The target is an antibiotic biosynthesis monooxygenase from Hyphomicrobiales.

Target sequence: MACIVNLTVSVKPELRAELLHELSLILPGTKSFKGCHWVYLSENADSDKIEAVTKWDSREAYETYLAWREESGFLGSLAEKFFNGEPSWKFMPVLMDFNK

Starting minibinder sequence: SREDEYYRELRELYHEMKRELRELVEEFYREKGLEIDERLYRKLDQQGMIFAAVNALARGDPEFRRKVRELREKYQRRFRELREKYESQ

A model of the two together, with the target as the first chain:
């Protein structure tokens, strides 16, 4: 039912600060989208990869969000400019939730 | 509600777009005598940035790249039209 979605990206090193700034402008809209519980923008401690960690009412809610972003072409433009390699998604249905 | 209808139509349009893109990629691989591996199927079916992923396949093939671009433009127009349908109310 509830689903945690982790998007992992490698960024061109010279563009990392700019990407973080752009994401700071964008991710509040992600958090406000229907079915989103929370959003964290983190980094991998053992690499230069950036991790966008989110929780949703369902996988369907996240896919609706993706469809909404595809409408603008935004994600494709972001990837073209900033990413150094393929992004990776991990979908993790929530088995137990200890946060109240 | 009207918002629920918008999101339902948005998901339907997005799934339609992904189906057409998948067919285009399958045609491309078939023409080269190759089959798409399961990882690419998962990307096309379940993930965002699907045009970016497919554009990487298009490197060195201007004809396929043109077809992908035309498909992206077709759906950008259809998404915009859908949004406008619900925003005018």
């Amino acid at each position: 039912m509830a689903c945690i979605v982790n998007l992992t990206v490698s960024v061109k090193p010279e563009l990392r600060a700019e990407l973080l700034h752009e994401l700071s402008l964008i991710l509040p809209g992600t958090k406000s989208f229907k079915g989103c519980h929370w959003v964290y923008l983190s980094e991998n401690a053992d690499s230069d990869k950036i991790e966008a960690v989110t929780k949703w009412d369902s996988r369907e809610a996240y896919e609706t969000y993706l469809a909404w972003r595809e409408e603008s072409g935004f994600l494709g433009s972001l990837a073209e400019k900033f990413f150094n390699g393929e992004p990776s998604w991990k979908f993790m249905p929530v088995l137990m939730d200890f946060n109240k | 509600s009207r918002e629920d209808e918008y999101y339902r139509e948005l998901r339907e349009l997005y799934h339609e777009m992904k189906r057409e893109l998948r067919e285009l990629v399958e045609e491309f691989y078939r023409e080269k005598g190759l089959e798409i591996d399961e990882r690419l199927y998962r990307k096309l079916d379940q993930q965002g940035m699907i045009f970016a992923a497919v554009n990487a396949l298009a490197r060195g093939d201007p004809e396929f790249r043109r077809k992908v671009r035309e498909l992206r433009e077709k759906y950008q127009r259809r998404f915009r039209e859908l949004r406008e349908k619900y925003e005018s109310q």

All structures and effects described here are model predictions, and none has been checked by experiment.

The first variant is R11M+G48K+M49N. In the starting binder, Arg11 forms a salt bridge with target Glu60 and a hydrogen bond to Thr64. Gly48 grazes target Leu66 and Trp89, while Met49 rests against Leu75, Phe83, Pro87 and Trp89. The combination is predicted to diminish binding, and its position on the target is uncertain. Removing a charge pair and putting polar groups beside a hydrophobic patch could both contribute. The starting sequence remains the working design.

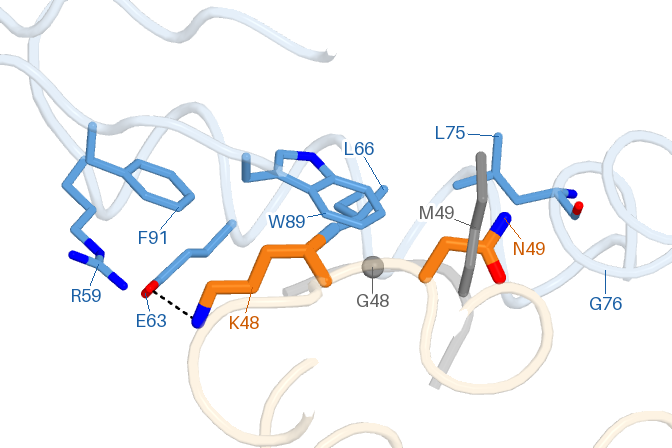
M49N and G48K near target Leu66, Leu75 and Trp89, with old side chains in gray, new ones in orange and target residues in blue. Only one of the repeated predictions is pictured each time, with dashes for its possible hydrogen bonds; some don't hold up in repeat predictions, and the text doesn't count them.

Next comes L10F+F79Y+R83W. Binder Leu10 lies against target Ala67 and Trp68, and binder Phe79 and Arg83 both meet target Glu71, the arginine through a salt bridge. This variant scores far below the working design, with no reliable placement. The larger rings may crowd the surface, and tryptophan cannot supply arginine's charge.

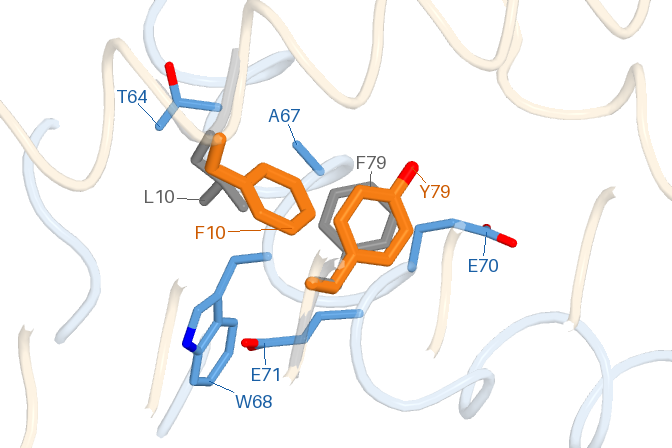
L10F and F79Y laid onto the earlier pose, near target Ala67, Trp68 and Glu71.

G48A adds a methyl group in the binder's third helix, where glycine only brushes target Leu66 and Trp89. The replacement is predicted to boost binding and enters the working design. Ala48 packs against Trp89, and the interface rearranges. Binder Tyr14 and Lys18 engage target Glu63, Asp45 gains a backbone hydrogen bond with target Arg59, and Met49 leaves target Leu75, Phe83 and Trp89. Alanine probably helps by covering part of the tryptophan ring, and it also suits a helix better than glycine.

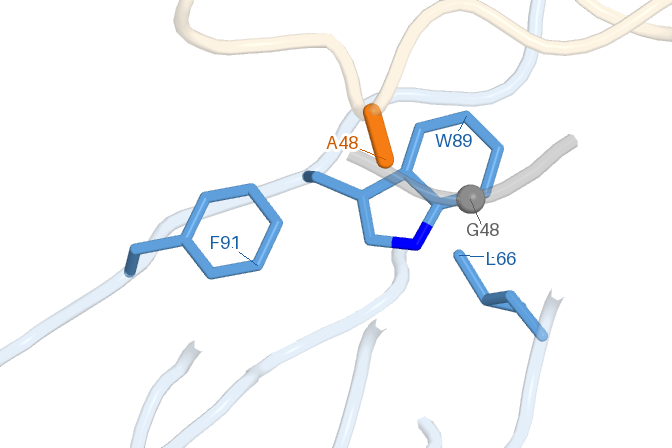
G48A beside target Leu66, Trp89 and Phe91, with the old binder laid onto the new pose.

Q47N+Q76N shortens two binder glutamines. Gln47, in a loop, skims the target from Glu86 to Trp89, and Gln76 skims Glu70 to Gly73. The result is a much poorer predicted binder with no dependable docking position. Such light contacts do not explain so large a drop.

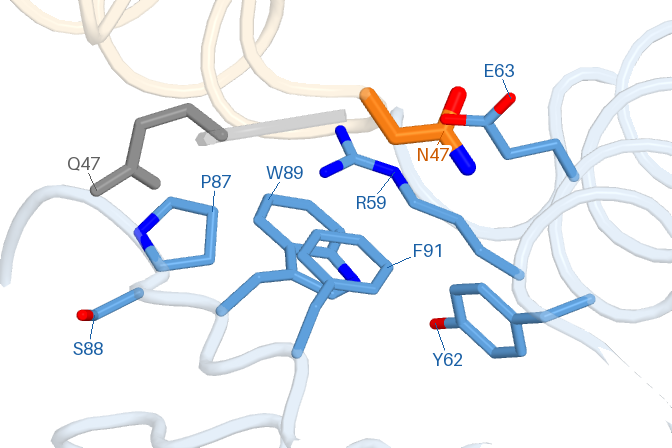
Q47N laid onto the earlier pose, near target Pro87, Ser88 and Trp89.

In A56Q, the residue replaced is a binder alanine that sits against target Glu86. Predicted binding falls sharply, and the complex is poorly defined. The helix may approach the target's loop too closely here to accommodate glutamine.

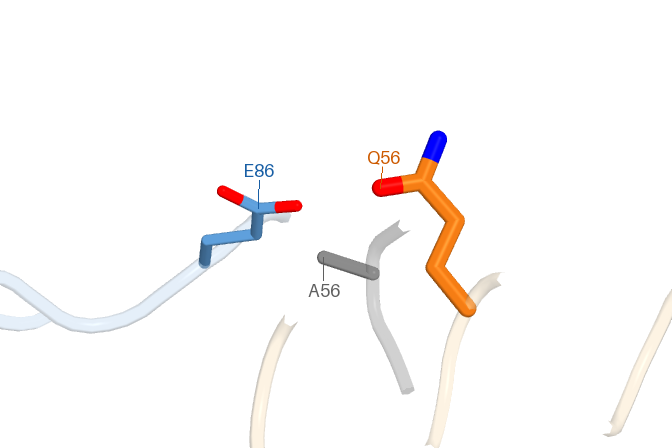
A56Q beside target Glu86.

One helical turn away, A52E replaces the binder alanine touching target Leu75. It scores far below the working design and finds no convincing fit. A carboxylate is costly to bury against leucine, and the nearby target Glu86 may repel it as well.

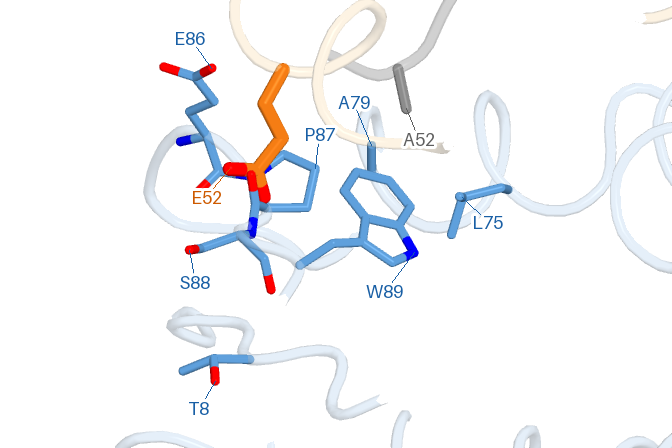
A52E laid onto the earlier pose, near target Leu75, Glu86 and Trp89.

M17L+Q46M+R80Q alters binder Met17, which contacts target Glu70, Gln46, which lightly touches Trp89 and Phe91, and Arg80, which lies against Glu71. Together they are predicted to diminish binding greatly, leaving the arrangement unresolved. Losing a positive charge beside the target's glutamates is one plausible cause, though the replacements cannot be judged separately.

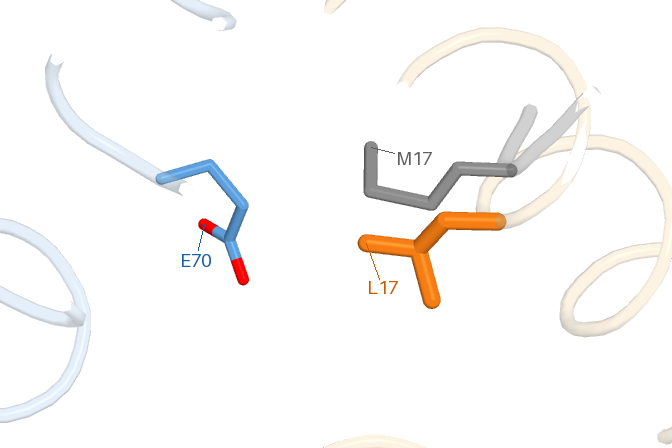
M17L beside target Glu70.

A48G+R59S removes the methyl group resting on target Trp89 and changes binder Arg59, which has no consistent contact with the target. This is a poorer predicted binder than the working design. The pose shifts, and Gly48 again only grazes target Leu66 and Trp89. Binder Met49 returns to target Leu75 and Phe83, while the links to target Glu63 and Arg59 disappear. Ser59 makes no steady contact either. Since this largely undoes the effects of G48A, the missing methyl is the likelier cause.

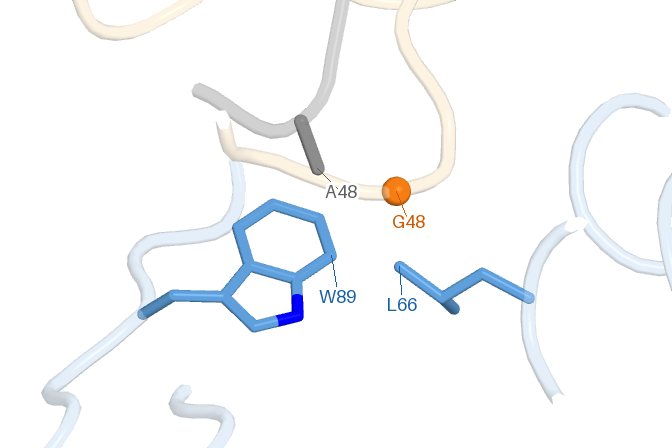
A48G near target Leu66 and Trp89, with the old binder laid onto the new pose.

D4Q+A48F+R83N touches separate parts of the interface. Binder Asp4 pairs with target Lys34, Ala48 meets Trp89, and Arg83 both pairs with Glu71 and hydrogen-bonds to the backbone of Trp68. The variant scores far below the working design and cannot be placed with confidence. It gives up the charges behind both salt bridges, so the result says little about phenylalanine at position 48 by itself.

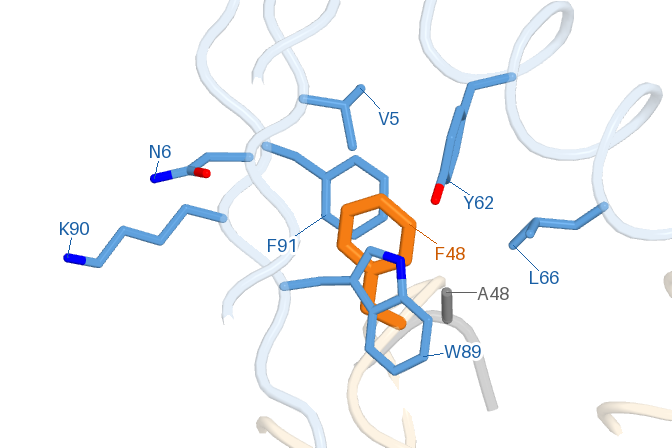
A48F laid onto the earlier pose, among target Tyr62, Leu66, Trp89 and Phe91.

R83I changes only that binder arginine, with its bonds to target Glu71 and the Trp68 backbone. The replacement is predicted to diminish binding severely, and no clear binding mode emerges. Isoleucine can neither pair with a carboxylate nor donate a side-chain hydrogen bond. The same is true of the charge in the tryptophan and asparagine variants, which suggests that this site depends on a long, positive side chain.

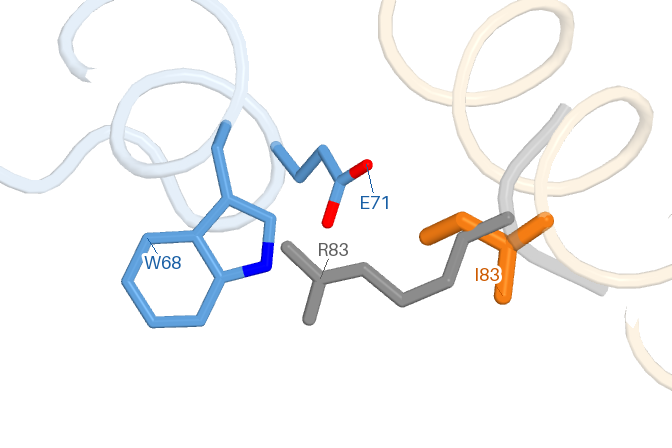
R83I beside target Trp68 and Glu71.

In D4E+M17L+R80A, the original binder residues contact target Lys34, Glu70 and Glu71, respectively. The variant is a far poorer predicted binder, of uncertain orientation. Glutamate preserves the charge at position 4, although it changes the reach. As in M17L+Q46M+R80Q, Met17 and Arg80 are lost together, so either could matter.

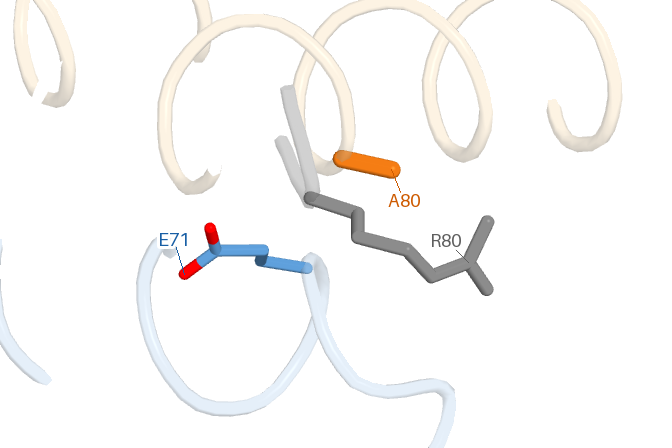
R80A beside target Glu71.

Q47E swaps an amide for an acid where the binder's loop passes lightly over target Glu86, Pro87, Ser88 and Trp89. It scores well below the working design, a large loss with no trustworthy pose. The shape hardly changes, so repulsion from Glu86 or the cost of shielding a charge from water may be responsible.

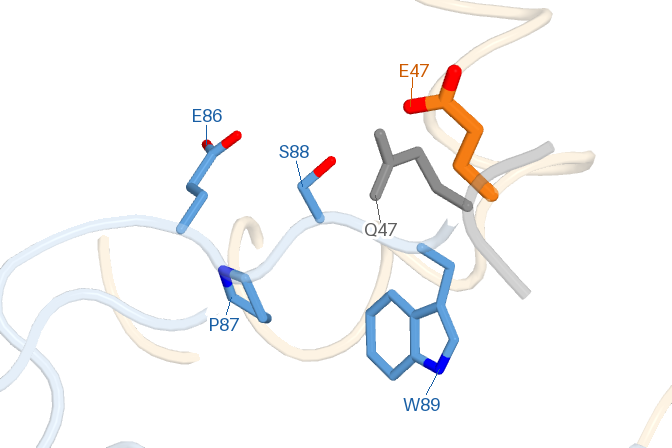
Q47E near target Glu86, Pro87, Ser88 and Trp89.

A48L+A52M+F79M replaces binder Ala48 on target Trp89, Ala52 on Leu75, and Phe79 on Ala67, Glu70 and Glu71. The combination is predicted to boost binding and becomes the working design. Leu48 reaches both Leu75 and Trp89, Met52 only brushes Gly85 to Pro87, and Met79 lies along Glu70 and Glu71. Binder Arg72 gains a salt bridge to target Glu70, Tyr14 moves from Glu63 to Glu70, and Arg11 hydrogen-bonds to Thr64. The Lys18 and Asp45 links are lost. Fuller coverage of the hydrophobic patch by leucine is a plausible benefit, but this variant cannot apportion the credit.

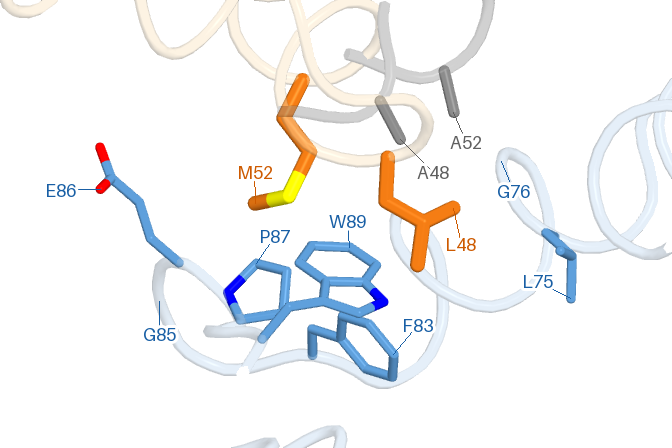
A48L and A52M near target Leu75, Pro87 and Trp89, with the old binder laid onto the new pose.

M79F puts the original ring back where binder methionine now meets target Glu70 and Glu71. The reversal scores far below the working design, and the pose becomes unreliable. Methionine therefore matters in this setting. Phenylalanine was tolerated earlier, so the adjusted interface may need a more flexible side chain.

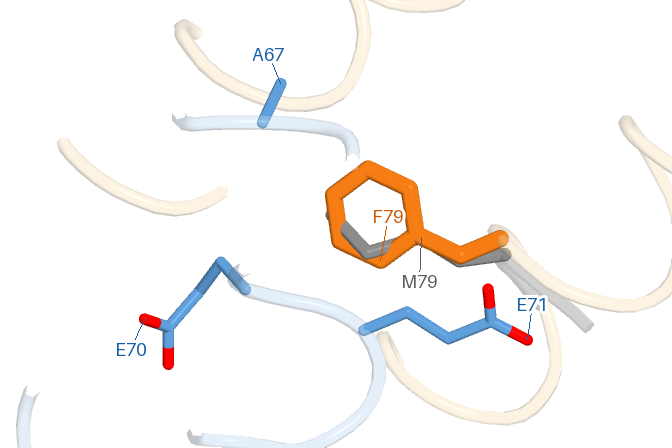
M79F near target Ala67, Glu70 and Glu71.

L48D+Q76Y changes binder Leu48, against target Leu75 and Trp89, and Gln76, which now hydrogen-bonds to Glu70, including its backbone, and touches Glu71. Predicted binding drops steeply, with no well-defined complex. Aspartate brings charge to a nonpolar patch, while tyrosine is unlikely to reproduce glutamine's hydrogen bonds. Either could account for the loss.

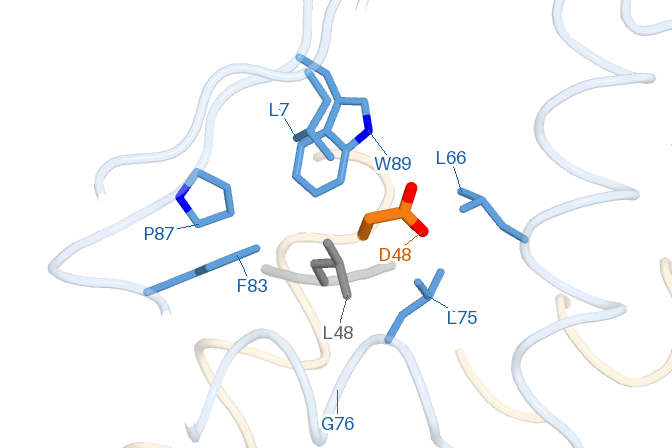
L48D laid onto the earlier pose, near target Leu66, Leu75 and Trp89.

M52A+N55F involves two binder residues in marginal contact, Met52 with target Gly85 to Pro87 and Asn55 with Glu80. The variant is a much better predicted binder and takes over as the working design. Phe55 spreads across target Ala79, Phe83, Gly85, Glu86 and Pro87, while Ala52 and Ala56 settle against Glu86. Binder Leu48 adds target Tyr62, and Phe51 meets Trp89. The new ring probably buries nonpolar surface that asparagine left uncovered, with alanine allowing a close approach, though neither replacement is tried alone.

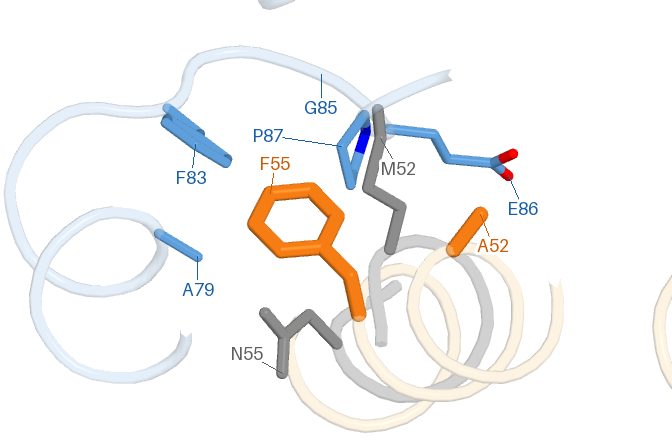
N55F and M52A near target Ala79, Phe83 and Pro87, with the old binder laid onto the new pose.

E3D+Q47N+M79Q alters binder Glu3, which grazes target Lys34, Gln47, now just touching target Arg59 and Glu63, and Met79, against Glu70 and Glu71. It scores far below the working design and lacks a credible placement. Glutamine may not reproduce methionine's nonpolar packing, but Q47N also appeared in an earlier low-scoring variant, so the cause stays open.

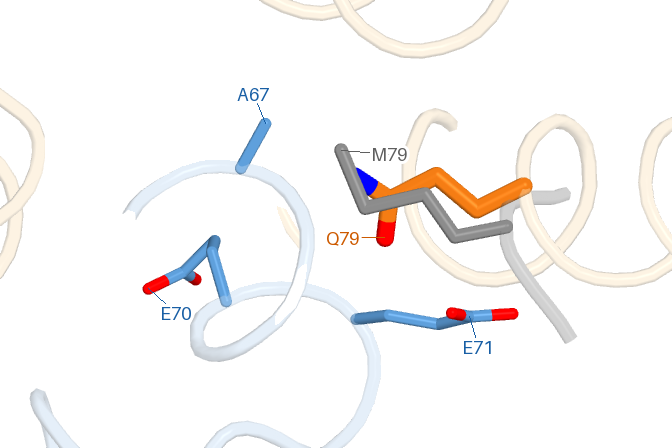
M79Q near target Ala67, Glu70 and Glu71.

The best design overall carries G48L+N55F+F79M, with position 52 back at alanine. It is a far better predicted binder than the starting sequence, and its interface is modelled with confidence.

Final sequence: SREDEYYRELRELYHEMKRELRELVEEFYREKGLEIDERLYRKLDQQLMIFAAVFALARGDPEFRRKVRELREKYQRRMRELREKYESQ

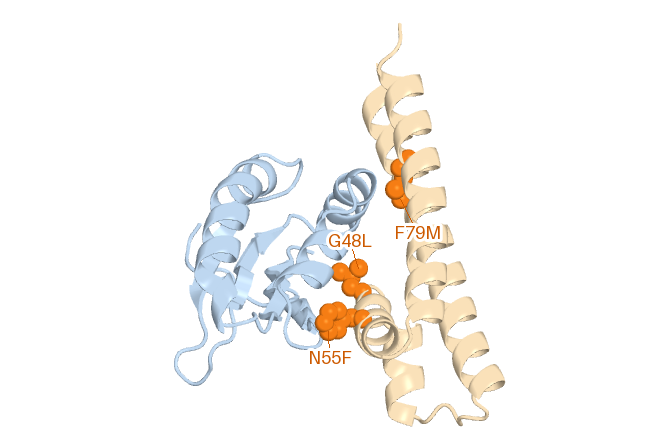
The whole final complex, with the target in pale blue, the binder in pale orange and side chains that differ from the start as orange spheres.

For this target, the predictions favor hydrophobic side chains on the binder's third helix. Leucine at 48 covers target Tyr62, Leu66, Trp89 and Phe91, with binder Phe51 also on Trp89, and an aromatic ring at 55 covers the patch around target Phe83 and Pro87. Positions 52 and 56 do best as alanines against target Glu86, which pairs with binder Lys43.

Along the binder's fourth helix, the predictions favor positive charges and hydrogen-bond donors facing the target's acids: Arg69 with Glu80, Arg72 and Gln76 with Glu70, and Arg80 and Arg83 with Glu71. The evidence is most direct for Arg83 and for its flexible, nonpolar neighbor Met79. The first helix retains Asp4 and Arg11, paired with target Lys34 and Glu60, while Tyr7, Leu10, Tyr14 and Met17 provide packing, mostly along the target helix from Thr64 to Glu70.

The predictions argue against acids at binder positions 47 and 52, glutamine at 56, losing the arginine at 83, and restoring phenylalanine at 79 once the third helix has been repacked. Charged residues at 48 also look unfavorable, although they were tried only alongside other replacements.